The target was a methylated-DNA--[protein]-cysteine S-methyltransferase from Gammaproteobacteria: MSTIYTSTLSSPLGLLYLAHANDILYALDFVEFPERFLAQRDKYAHQAHFEDGELSTPIRQHLQDYFAGELSVLNQIRVHTQGTAFQQGVWHGLRQIPVGDAWSYKQLAQQLHHPQSQRAIGMANSKNPIPLVIPCHRVINSNGQLGGYSGALWRKEWLLRHEGFYSKTKSSY

The starting design was an 81-residue minibinder: DEGALYRVTLEAIRKTDPSLLPEIKEGVRKLEKEGARVKLIHAMMVYEWMEKEGLFKSEEQKKLHEEIIKFIRKIYEEKRQ

Backbone model:
Amino acid sequence: MSTIYTSTLSSPLGLLYLAHANDILYALDFVEFPERFLAQRDKYAHQAHFEDGELSTPIRQHLQDYFAGELSVLNQIRVHTQGTAFQQGVWHGLRQIPVGDAWSYKQLAQQLHHPQSQRAIGMANSKNPIPLVIPCHRVINSNGQLGGYSGALWRKEWLLRHEGFYSKTKSSY
Amino acid sequence: DEGALYRVTLEAIRKTDPSLLPEIKEGVRKLEKEGARVKLIHAMMVYEWMEKEGLFKSEEQKKLHEEIIKFIRKIYEEKRQ
């Protein structure tokens, strides 16, 4: 039985929880949502033991580099997810949204060849196990408003601004 | 636009390239005149985090970041320029 490590990492957005093994990231969340983080990690309880440990060097370095302004490095972080085939297709599609861009739910649905499935895509987006690295913050409403974000809207606006995207509709920080 | 300015600013800091400062400063002034605001608190949050974690690559990078923050503060705290 393998071991998945739980670690924390400091960021400009607060402390992060991370679940990882062998340089693969399995879950990420902000520390203010501990039960939500554990629910995602514990999907692996049948095949892994959990313990606290140091964050793997490639994951730590890529995340720190991203926040320091190396914006494209997030795609170098290896991830693993569990979910339905539909959910995994949505999460994979999110990683295709270029840094500095934002897509509407309609654009994402079209890119995924599911143009009639915007609501289901939004639901899969809200259940993203690895926010930031799987960039659900890059999906906004067709009218240009931010919509929702599981990590609070101020973090979504922060991330989009950090990535060079500007929204004129509001500022929460 | 503000997104383009922010990308140039991050590039200058990342490469530790102060030759981009005049262009950054002019972009900040233009945005202020247009009623758009460069987020001072965003730049401060990155700076404070990098200092706390010891992540600046050089003293030159740190000072360049500080210079940009000081300029943004000056523009938005010197009311009605």
């Amino acid at each position: 039985m393998s071991t998945i490590y739980t670690s924390t990492l400091s960021s400009p957005l607060g402390l992060l929880y991370l679940a990882h093994a062998n340089d693969i990231l399995y879950a990420l969340d902000f520390v203010e949502f501990p039960e939500r983080f554990l629910a995602q990690r514990d999907k692996y309880a049948h095949q892994a033991h959990f313990e606290d440990g140091e964050l793997s060097t490639p994951i730590r370095q890529h995340l720190q580099d991203y926040f320091a302004g190396e914006l494209s490095v997030l795609n170098q972080i290896r991830v693993h997810t569990q979910g339905t085939a539909f959910q995994q297709g949505v999460w994979h599609g999110l990683r295709q949204i270029p840094v500095g861009d934002a897509w509407s739910y309609k654009q994402l649905a079209q890119q995924l060849h599911h143009p009639q499935s915007q609501r289901a895509i939004g639901m899969a987006n809200s259940k993203n196990p690895i926010p930031l690295v799987i960039p659900c913050h890059r999906v906004i409403n067709s009218n240009g408003q931010l919509g929702g974000y599981s990590g609070a809207l101020w973090r979504k606006e922060w991330l989009l601004r950090h990535e060079g995207f500007y929204s004129k509709t509001k500022s929460s920080y | 636009d503000e997104g383009a300015l922010y990308r140039v600013t991050l590039e200058a800091i990342r490469k530790t390239d102060p030759s981009l400062l005049p262009e950054i400063k002019e972009g900040v002034r233009k945005l202020e005149k247009e009623g758009a605001r460069v987020k001072l608190i965003h730049a401060m949050m990155v700076y404070e985090w990098m200092e706390k974690e010891g992540l600046f690559k050089s003293e030159e990078q740190k000072k360049l970041h500080e210079e940009i923050i000081k300029f943004i503060r000056k523009i938005y705290e010197e009311k009605r320029q």

The site comprised target helices bearing Gln64, Phe67, Ala68, Trp154, Trp158, Arg161 and His162, together with Ser10 and nearby loop residues such as Pro12, Glu70 and Tyr173. The binder met it mainly through helices 1 and 3. All structures and effects described here were computed, and none was measured by experiment. Each variant was compared with the reference, the best design up to that point.

The first variant changed Ala4 to Ser, Met45 to Phe and Glu53 to Thr. Ala4 had no steady contact, while in helix 3 Met45 lay against the target's Trp154 and Trp158 and Glu53 hydrogen-bonded to its Ser10. The variant was expected to be a much weaker binder. It could not be placed reliably on the target, so no contacts could explain the loss.

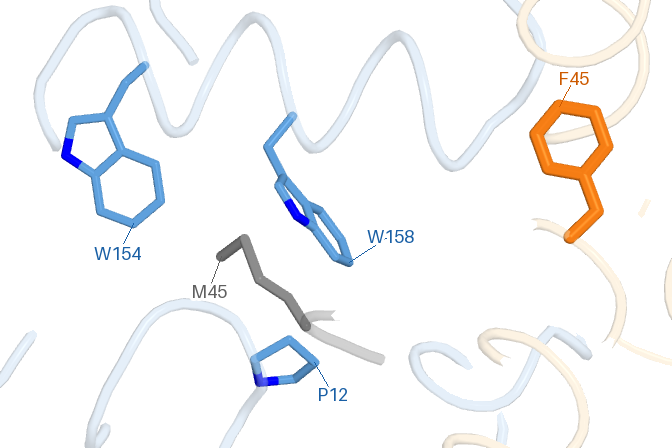
Met45 to Phe near the target's Pro12, Trp154 and Trp158, with the variant overlaid on the earlier pose (old side chain gray, new orange, target residues blue). Dashes in these pictures mark polar contacts in a single prediction; the text follows the consensus of the predictions, so the two can differ.

Val38 to Asp, in helix 3, was paired with His65 to Phe, in helix 4. Neither original residue touched the target consistently. A much stronger binder was expected, and this variant became the reference. Asp38 formed a salt bridge with the target's Arg161 and rested against Tyr173, although it also approached the like-charged Glu157. Phe65 made no steady contact. The salt bridge may have helped, but an indirect effect of Phe65 was also possible.

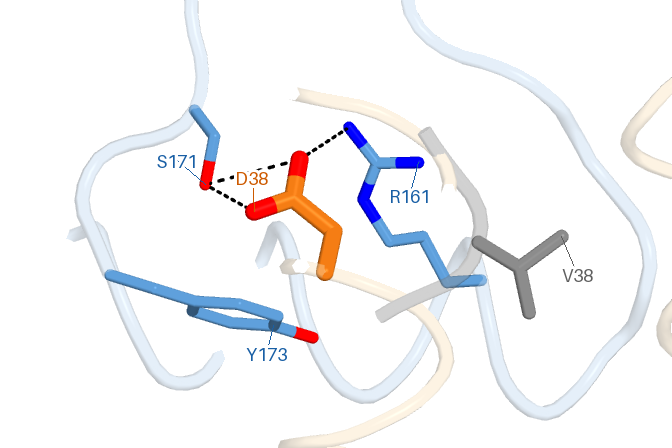
Val38 to Asp beside the target's Arg161, Ser171 and Tyr173, with the earlier binder overlaid on the new pose.

Ala4 to Glu and Met45 to Ala came next. Ala4 grazed the target's Gly164, and Met45 now lay against Pro12 and Trp158. The result was expected to be a far weaker binder. Neither new residue held a contact, and the pose shifted. Alanine was probably too short to cover the nonpolar surface that methionine had reached.

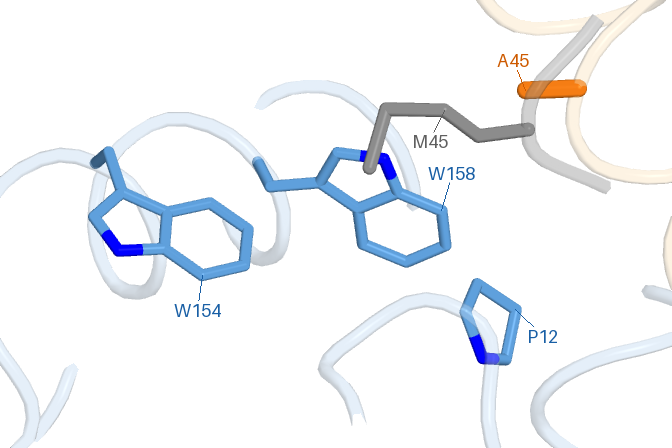
Met45 to Ala near the target's Pro12, Trp154 and Trp158.

Another variant combined Glu2 to Gln, Arg7 to Ser and His42 to Ile. Glu2 had paired with the target's Arg161 and touched Tyr166, Arg7 had hydrogen-bonded to the Gly164 backbone, and His42 had both contacted and hydrogen-bonded to Trp158 and His162. This was expected to be a much weaker binder. It adopted a different pose, with Gln2 on the target's Glu35 and Ile42 against Tyr17, Phe37 and Leu38. Losing several directional interactions together plausibly left the original site poorly specified.

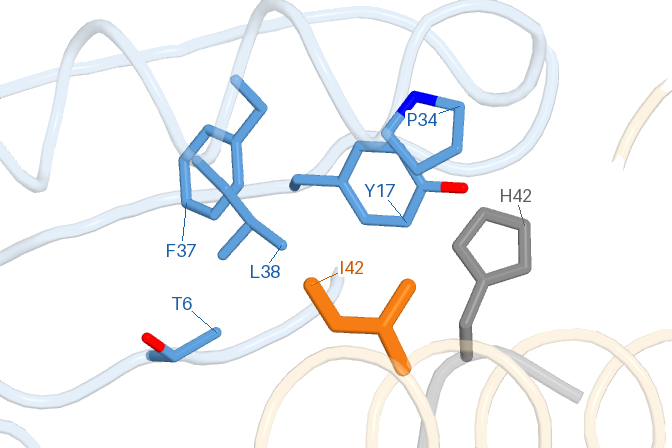
His42 to Ile with the target's Thr6, Tyr17, Pro34, Phe37 and Leu38, the earlier binder overlaid on the new pose.

Glu2 to Trp and Met45 to Leu replaced the partner of the target's Arg161 and the side chain covering its Pro12 and Trp158. Again the expectation was a far weaker binder. Trp2 still met Tyr166 but could form no salt bridge, and Leu45 only brushed Pro12 and Trp158. Although similarly hydrophobic, branched leucine may have lacked the reach of methionine.

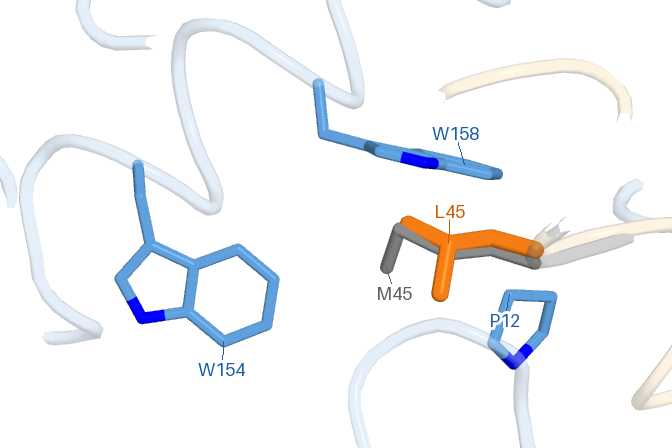
Met45 to Leu near the target's Pro12, Trp154 and Trp158.

Glu53 to Ile removed a hydrogen-bond partner of the target's Ser10, and Leu55 to Met altered a loop residue resting on its Gln64. Together they were expected to give a much weaker binder. Met55 reached both Gln64 and Ala68, but Ile53 scarcely met Ser10 or Gln64. The pose shifted and helix 1 lost contacts with the target's Arg161, Gly164 and Tyr166, suggesting that changes at one edge could unsettle the other.

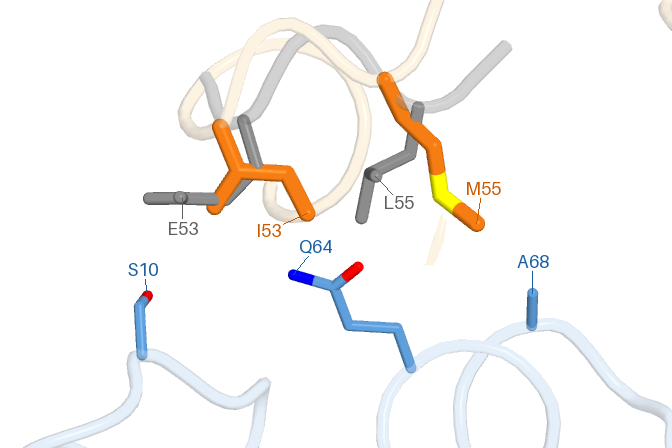
Glu53 to Ile and Leu55 to Met beside the target's Ser10, Gln64 and Ala68.

Ile41 to Phe, His42 to Arg and Val46 to Ile were then made together in helix 3. Ile41 had touched the target's Tyr173, His42 had bonded to Trp158 and His162, and Val46 had leaned on Trp158. The variant was expected to be a far weaker binder. Ile46 kept its contact, but Phe41 had none, and Arg42 lost the hydrogen bonds while approaching the target's Arg161. Repulsion between the two arginines was a likely contributor.

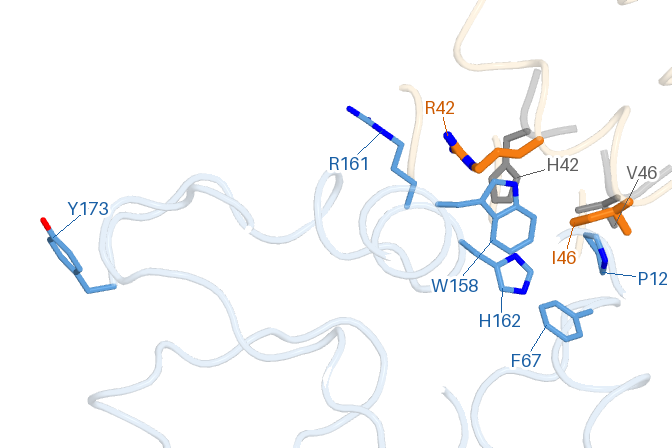
His42 to Arg and Val46 to Ile among the target's Pro12, Phe67, Trp158, Arg161, His162 and Tyr173.

Asp38 to Val, which reversed an earlier mutation, accompanied Met44 to Glu and Glu48 to Asn. Asp38 had been salt-bridged to the target's Arg161 and close to Glu157, while the other two had no steady contacts. This variant was expected to be a stronger binder and became the reference, retaining Phe65. Val38 lay against Arg161 and Tyr173, and Glu44 and Asn48 held no contact. The salt bridge was thus dispensable, perhaps because repulsion from Glu157 had offset it. This also raised the possibility that Phe65 had driven the earlier gain.

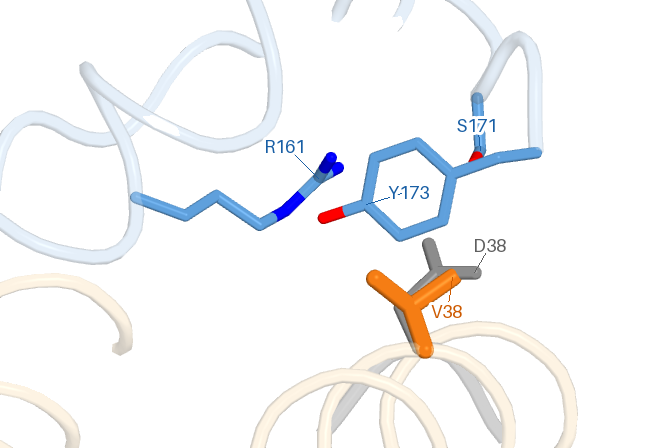
Asp38 to Val beside the target's Arg161, Ser171 and Tyr173.

Arg14 to His and Glu53 to Gln altered a salt bridge to the target's Glu70 and the hydrogen bond to its Ser10. A much weaker binder was expected. Both new residues still touched their partners, but neither polar interaction survived. Proximity alone apparently did not replace charge pairing and hydrogen bonding.

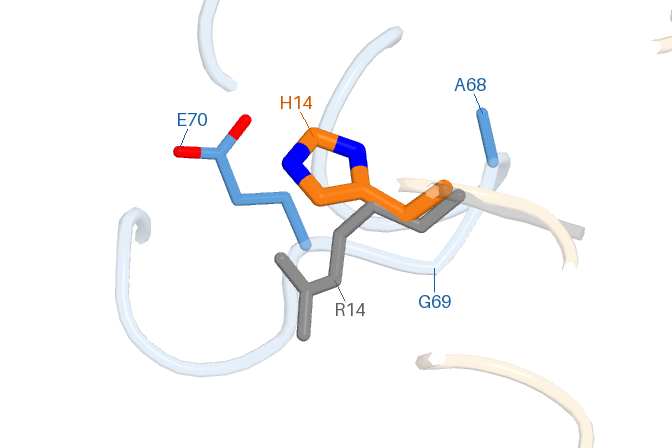
Arg14 to His near the target's Ala68, Gly69 and Glu70.

Tyr6 to Arg, Arg7 to Lys and Arg37 to Thr affected residues that had, respectively, lain against the target's Arg161, touched Gly164 and hydrogen-bonded to the Tyr173 backbone. The combination was expected to be a far weaker binder. Arg6 met His162 and Gly164 instead, Lys7 stayed on Gly164, and Thr37 lost contact. Removing the aromatic ring from Arg161 and shortening residue 37 could each have contributed.

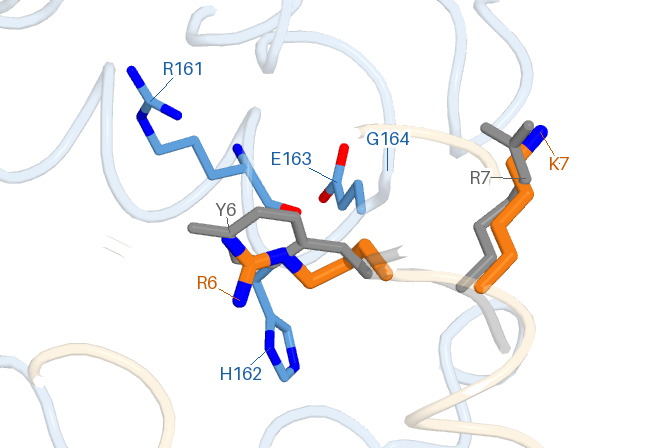
Tyr6 to Arg and Arg7 to Lys beside the target's Arg161, His162, Glu163 and Gly164.

Arg7 to Leu, Arg37 to Glu and Met45 to Phe changed the residues meeting the target's Gly164, its Tyr173 backbone, and its Pro12 and Trp158. This too was expected to be a much weaker binder. Leu7 kept its contact and Phe45 reached Trp154 as well, but Glu37 made none, and the binder's Val38 left Arg161 and Tyr173. The rigid ring may have displaced helix 3, though the lost bond at position 37 was an equally plausible cause.

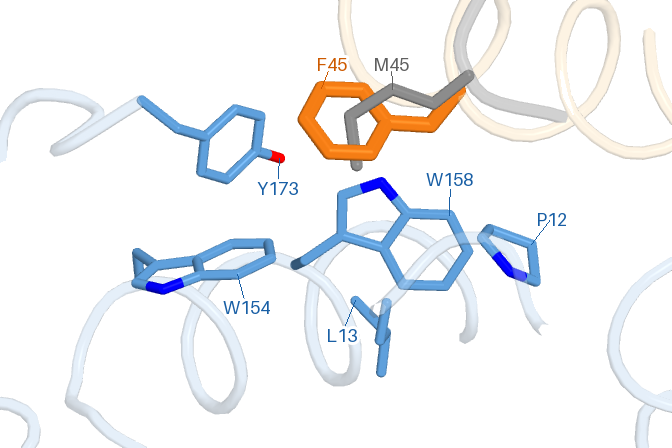
Met45 to Phe among the target's Pro12, Leu13, Trp154, Trp158 and Tyr173.

Leu10 to His was combined with Glu32 to Asp and Met45 to Lys. Leu10 had sat against the target's Gly69, Leu71 and His162, Glu32 lay in a loop without steady contact, and Met45 covered Pro12 and Trp158. The variant was expected to be about as strong a binder as the reference, which was kept. His10 preserved its neighbors and added a hydrogen bond to the His162 backbone, while Lys45 only grazed Pro12, Trp154 and Trp158. The new bond may have offset that looser fit, or flexible, unbranched lysine may have partly mimicked methionine.

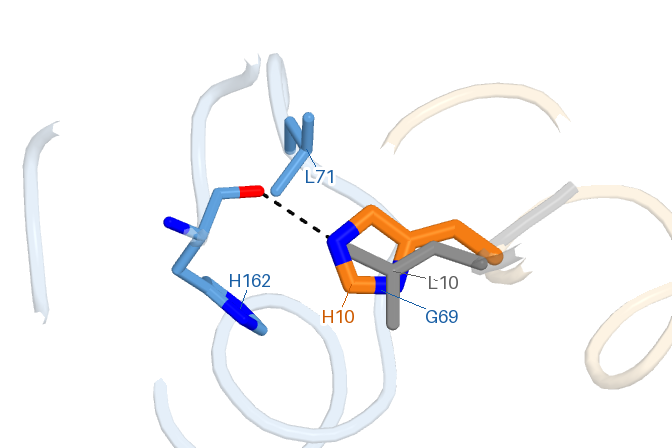
Leu10 to His beside the target's Gly69, Leu71 and His162.

Gly3 to Asn and His42 to Leu followed. Gly3 had lightly touched the target's Gly164 and Tyr166, and His42 had rested on Trp158 and hydrogen-bonded to His162. The expectation was a far weaker binder. No dependable pose emerged, leaving the cause uncertain, although leucine, like isoleucine before it, could not supply histidine's hydrogen bonds.

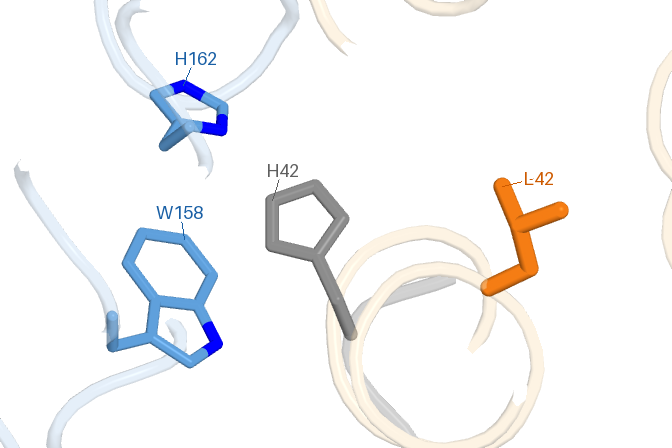
His42 to Leu near the target's Trp158 and His162, with the variant overlaid on the earlier pose.

Arg7 to Met and Val38 to Ala modified contacts with the target's Gly164 and with its Arg161 and Tyr173. The variant was expected to be a comparable binder and was not carried forward. Met7 touched Leu71 as well as Gly164, and Ala38 kept both of valine's partners. Neither position appeared to demand its original side chain.

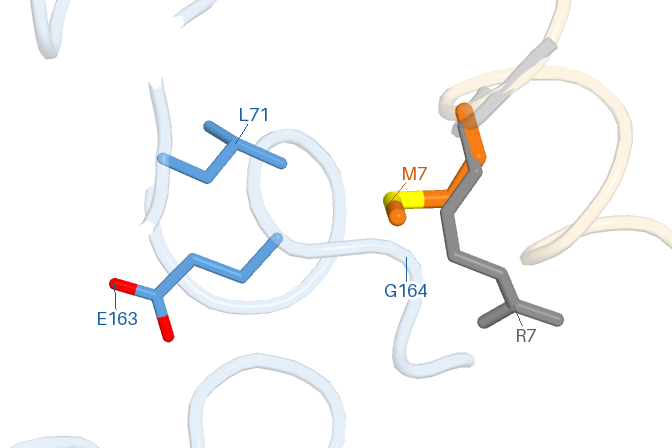
Arg7 to Met near the target's Leu71, Glu163 and Gly164.

Arg14 to Tyr, Arg37 to Ser and Ile41 to Phe replaced the salt-bridge partner of the target's Glu70 and two residues engaging its Tyr173. A much weaker binder was expected. Tyr14 spread over the target's Asp65, Gly69 and Glu70, and Phe41 touched Tyr173, but Ser37 lost contact. The broader aromatic contact seemingly did not make up for the missing salt bridge and backbone hydrogen bond.

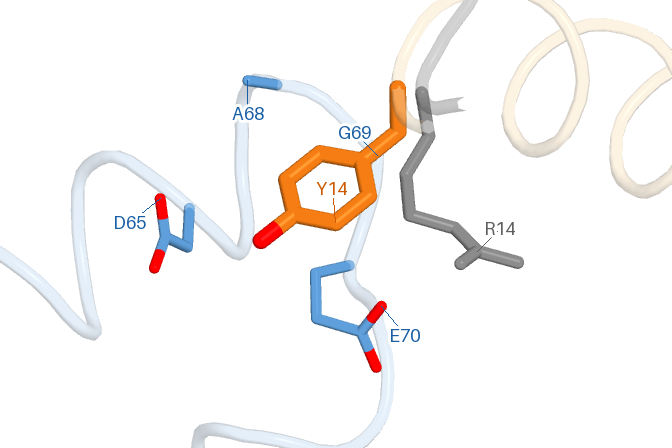
Arg14 to Tyr beside the target's Asp65, Ala68, Gly69 and Glu70.

Trp49 to Phe was paired with Leu55 to Tyr. Trp49 had nestled among the target's Ser10, Ser11, Pro12, Gln64, Phe67 and Ala68, hydrogen-bonding to the Ser10 backbone, and Leu55 had touched Gln64. The variant was expected to be a weaker binder. Tyr55 gained Ala68 and a hydrogen bond to the target's Asp65, but Phe49 lost Ser10 and Ala68, and the binder's Glu53 also left Ser10. Phenylalanine probably filled this pocket less well, being smaller and lacking the indole NH.

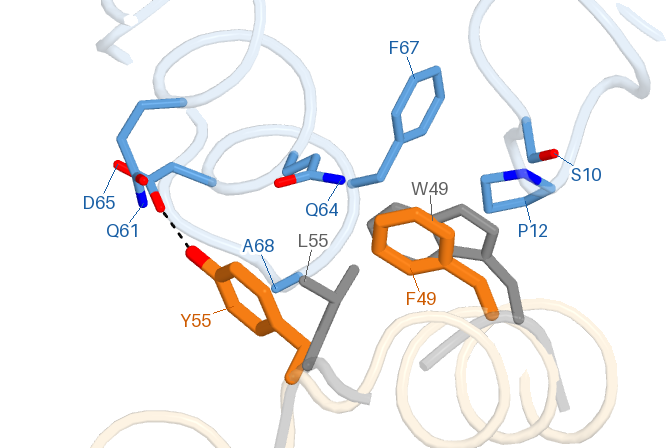
Trp49 to Phe and Leu55 to Tyr among the target's Ser10, Pro12, Gln61, Gln64, Asp65, Phe67 and Ala68.

The best design overall was the variant that restored Val38: DEGALYRVTLEAIRKTDPSLLPEIKEGVRKLEKEGARVKLIHAEMVYNWMEKEGLFKSEEQKKLFEEIIKFIRKIYEEKRQ

It had a confidently modelled interface and was expected to be a much stronger binder than the starting design. It differed only by Met44 to Glu, Glu48 to Asn and His65 to Phe. None of these residues steadily touched the target, so direct contacts did not explain the gain.

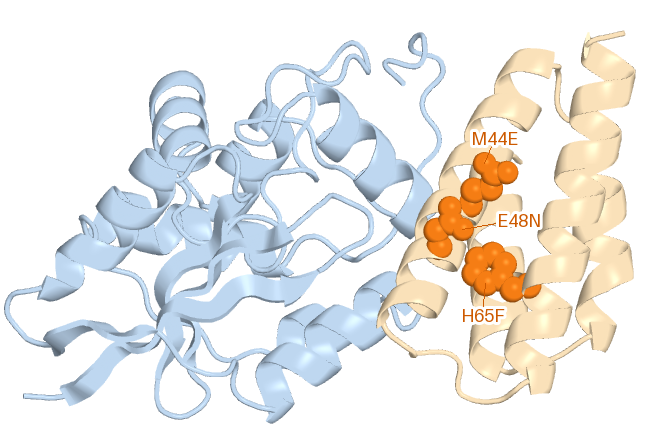
The final complex, with the target pale blue, the binder pale orange and side chains that differ from the start as orange spheres.

The predictions favored a binder that kept its helix 3 contacts, although mutations always came in groups and individual roles remained inferences. His42 suited the target's Trp158 and His162 as a compact hydrogen-bonding ring, Met45 offered a long, flexible chain over Pro12 and Trp158, and Trp49 supplied a large ring and a donor for the Ser10 backbone. Around them, the predictions favored Arg14 opposite the target's Glu70, Arg37 at its Tyr173 backbone, Glu53 at Ser10 and Tyr6 against Arg161. Binder positions 7, 10 and 38 appeared more tolerant. The predictions argued against aliphatic or positively charged residues at 42, short, branched or aromatic residues at 45, and giving up peripheral polar bonds for added bulk.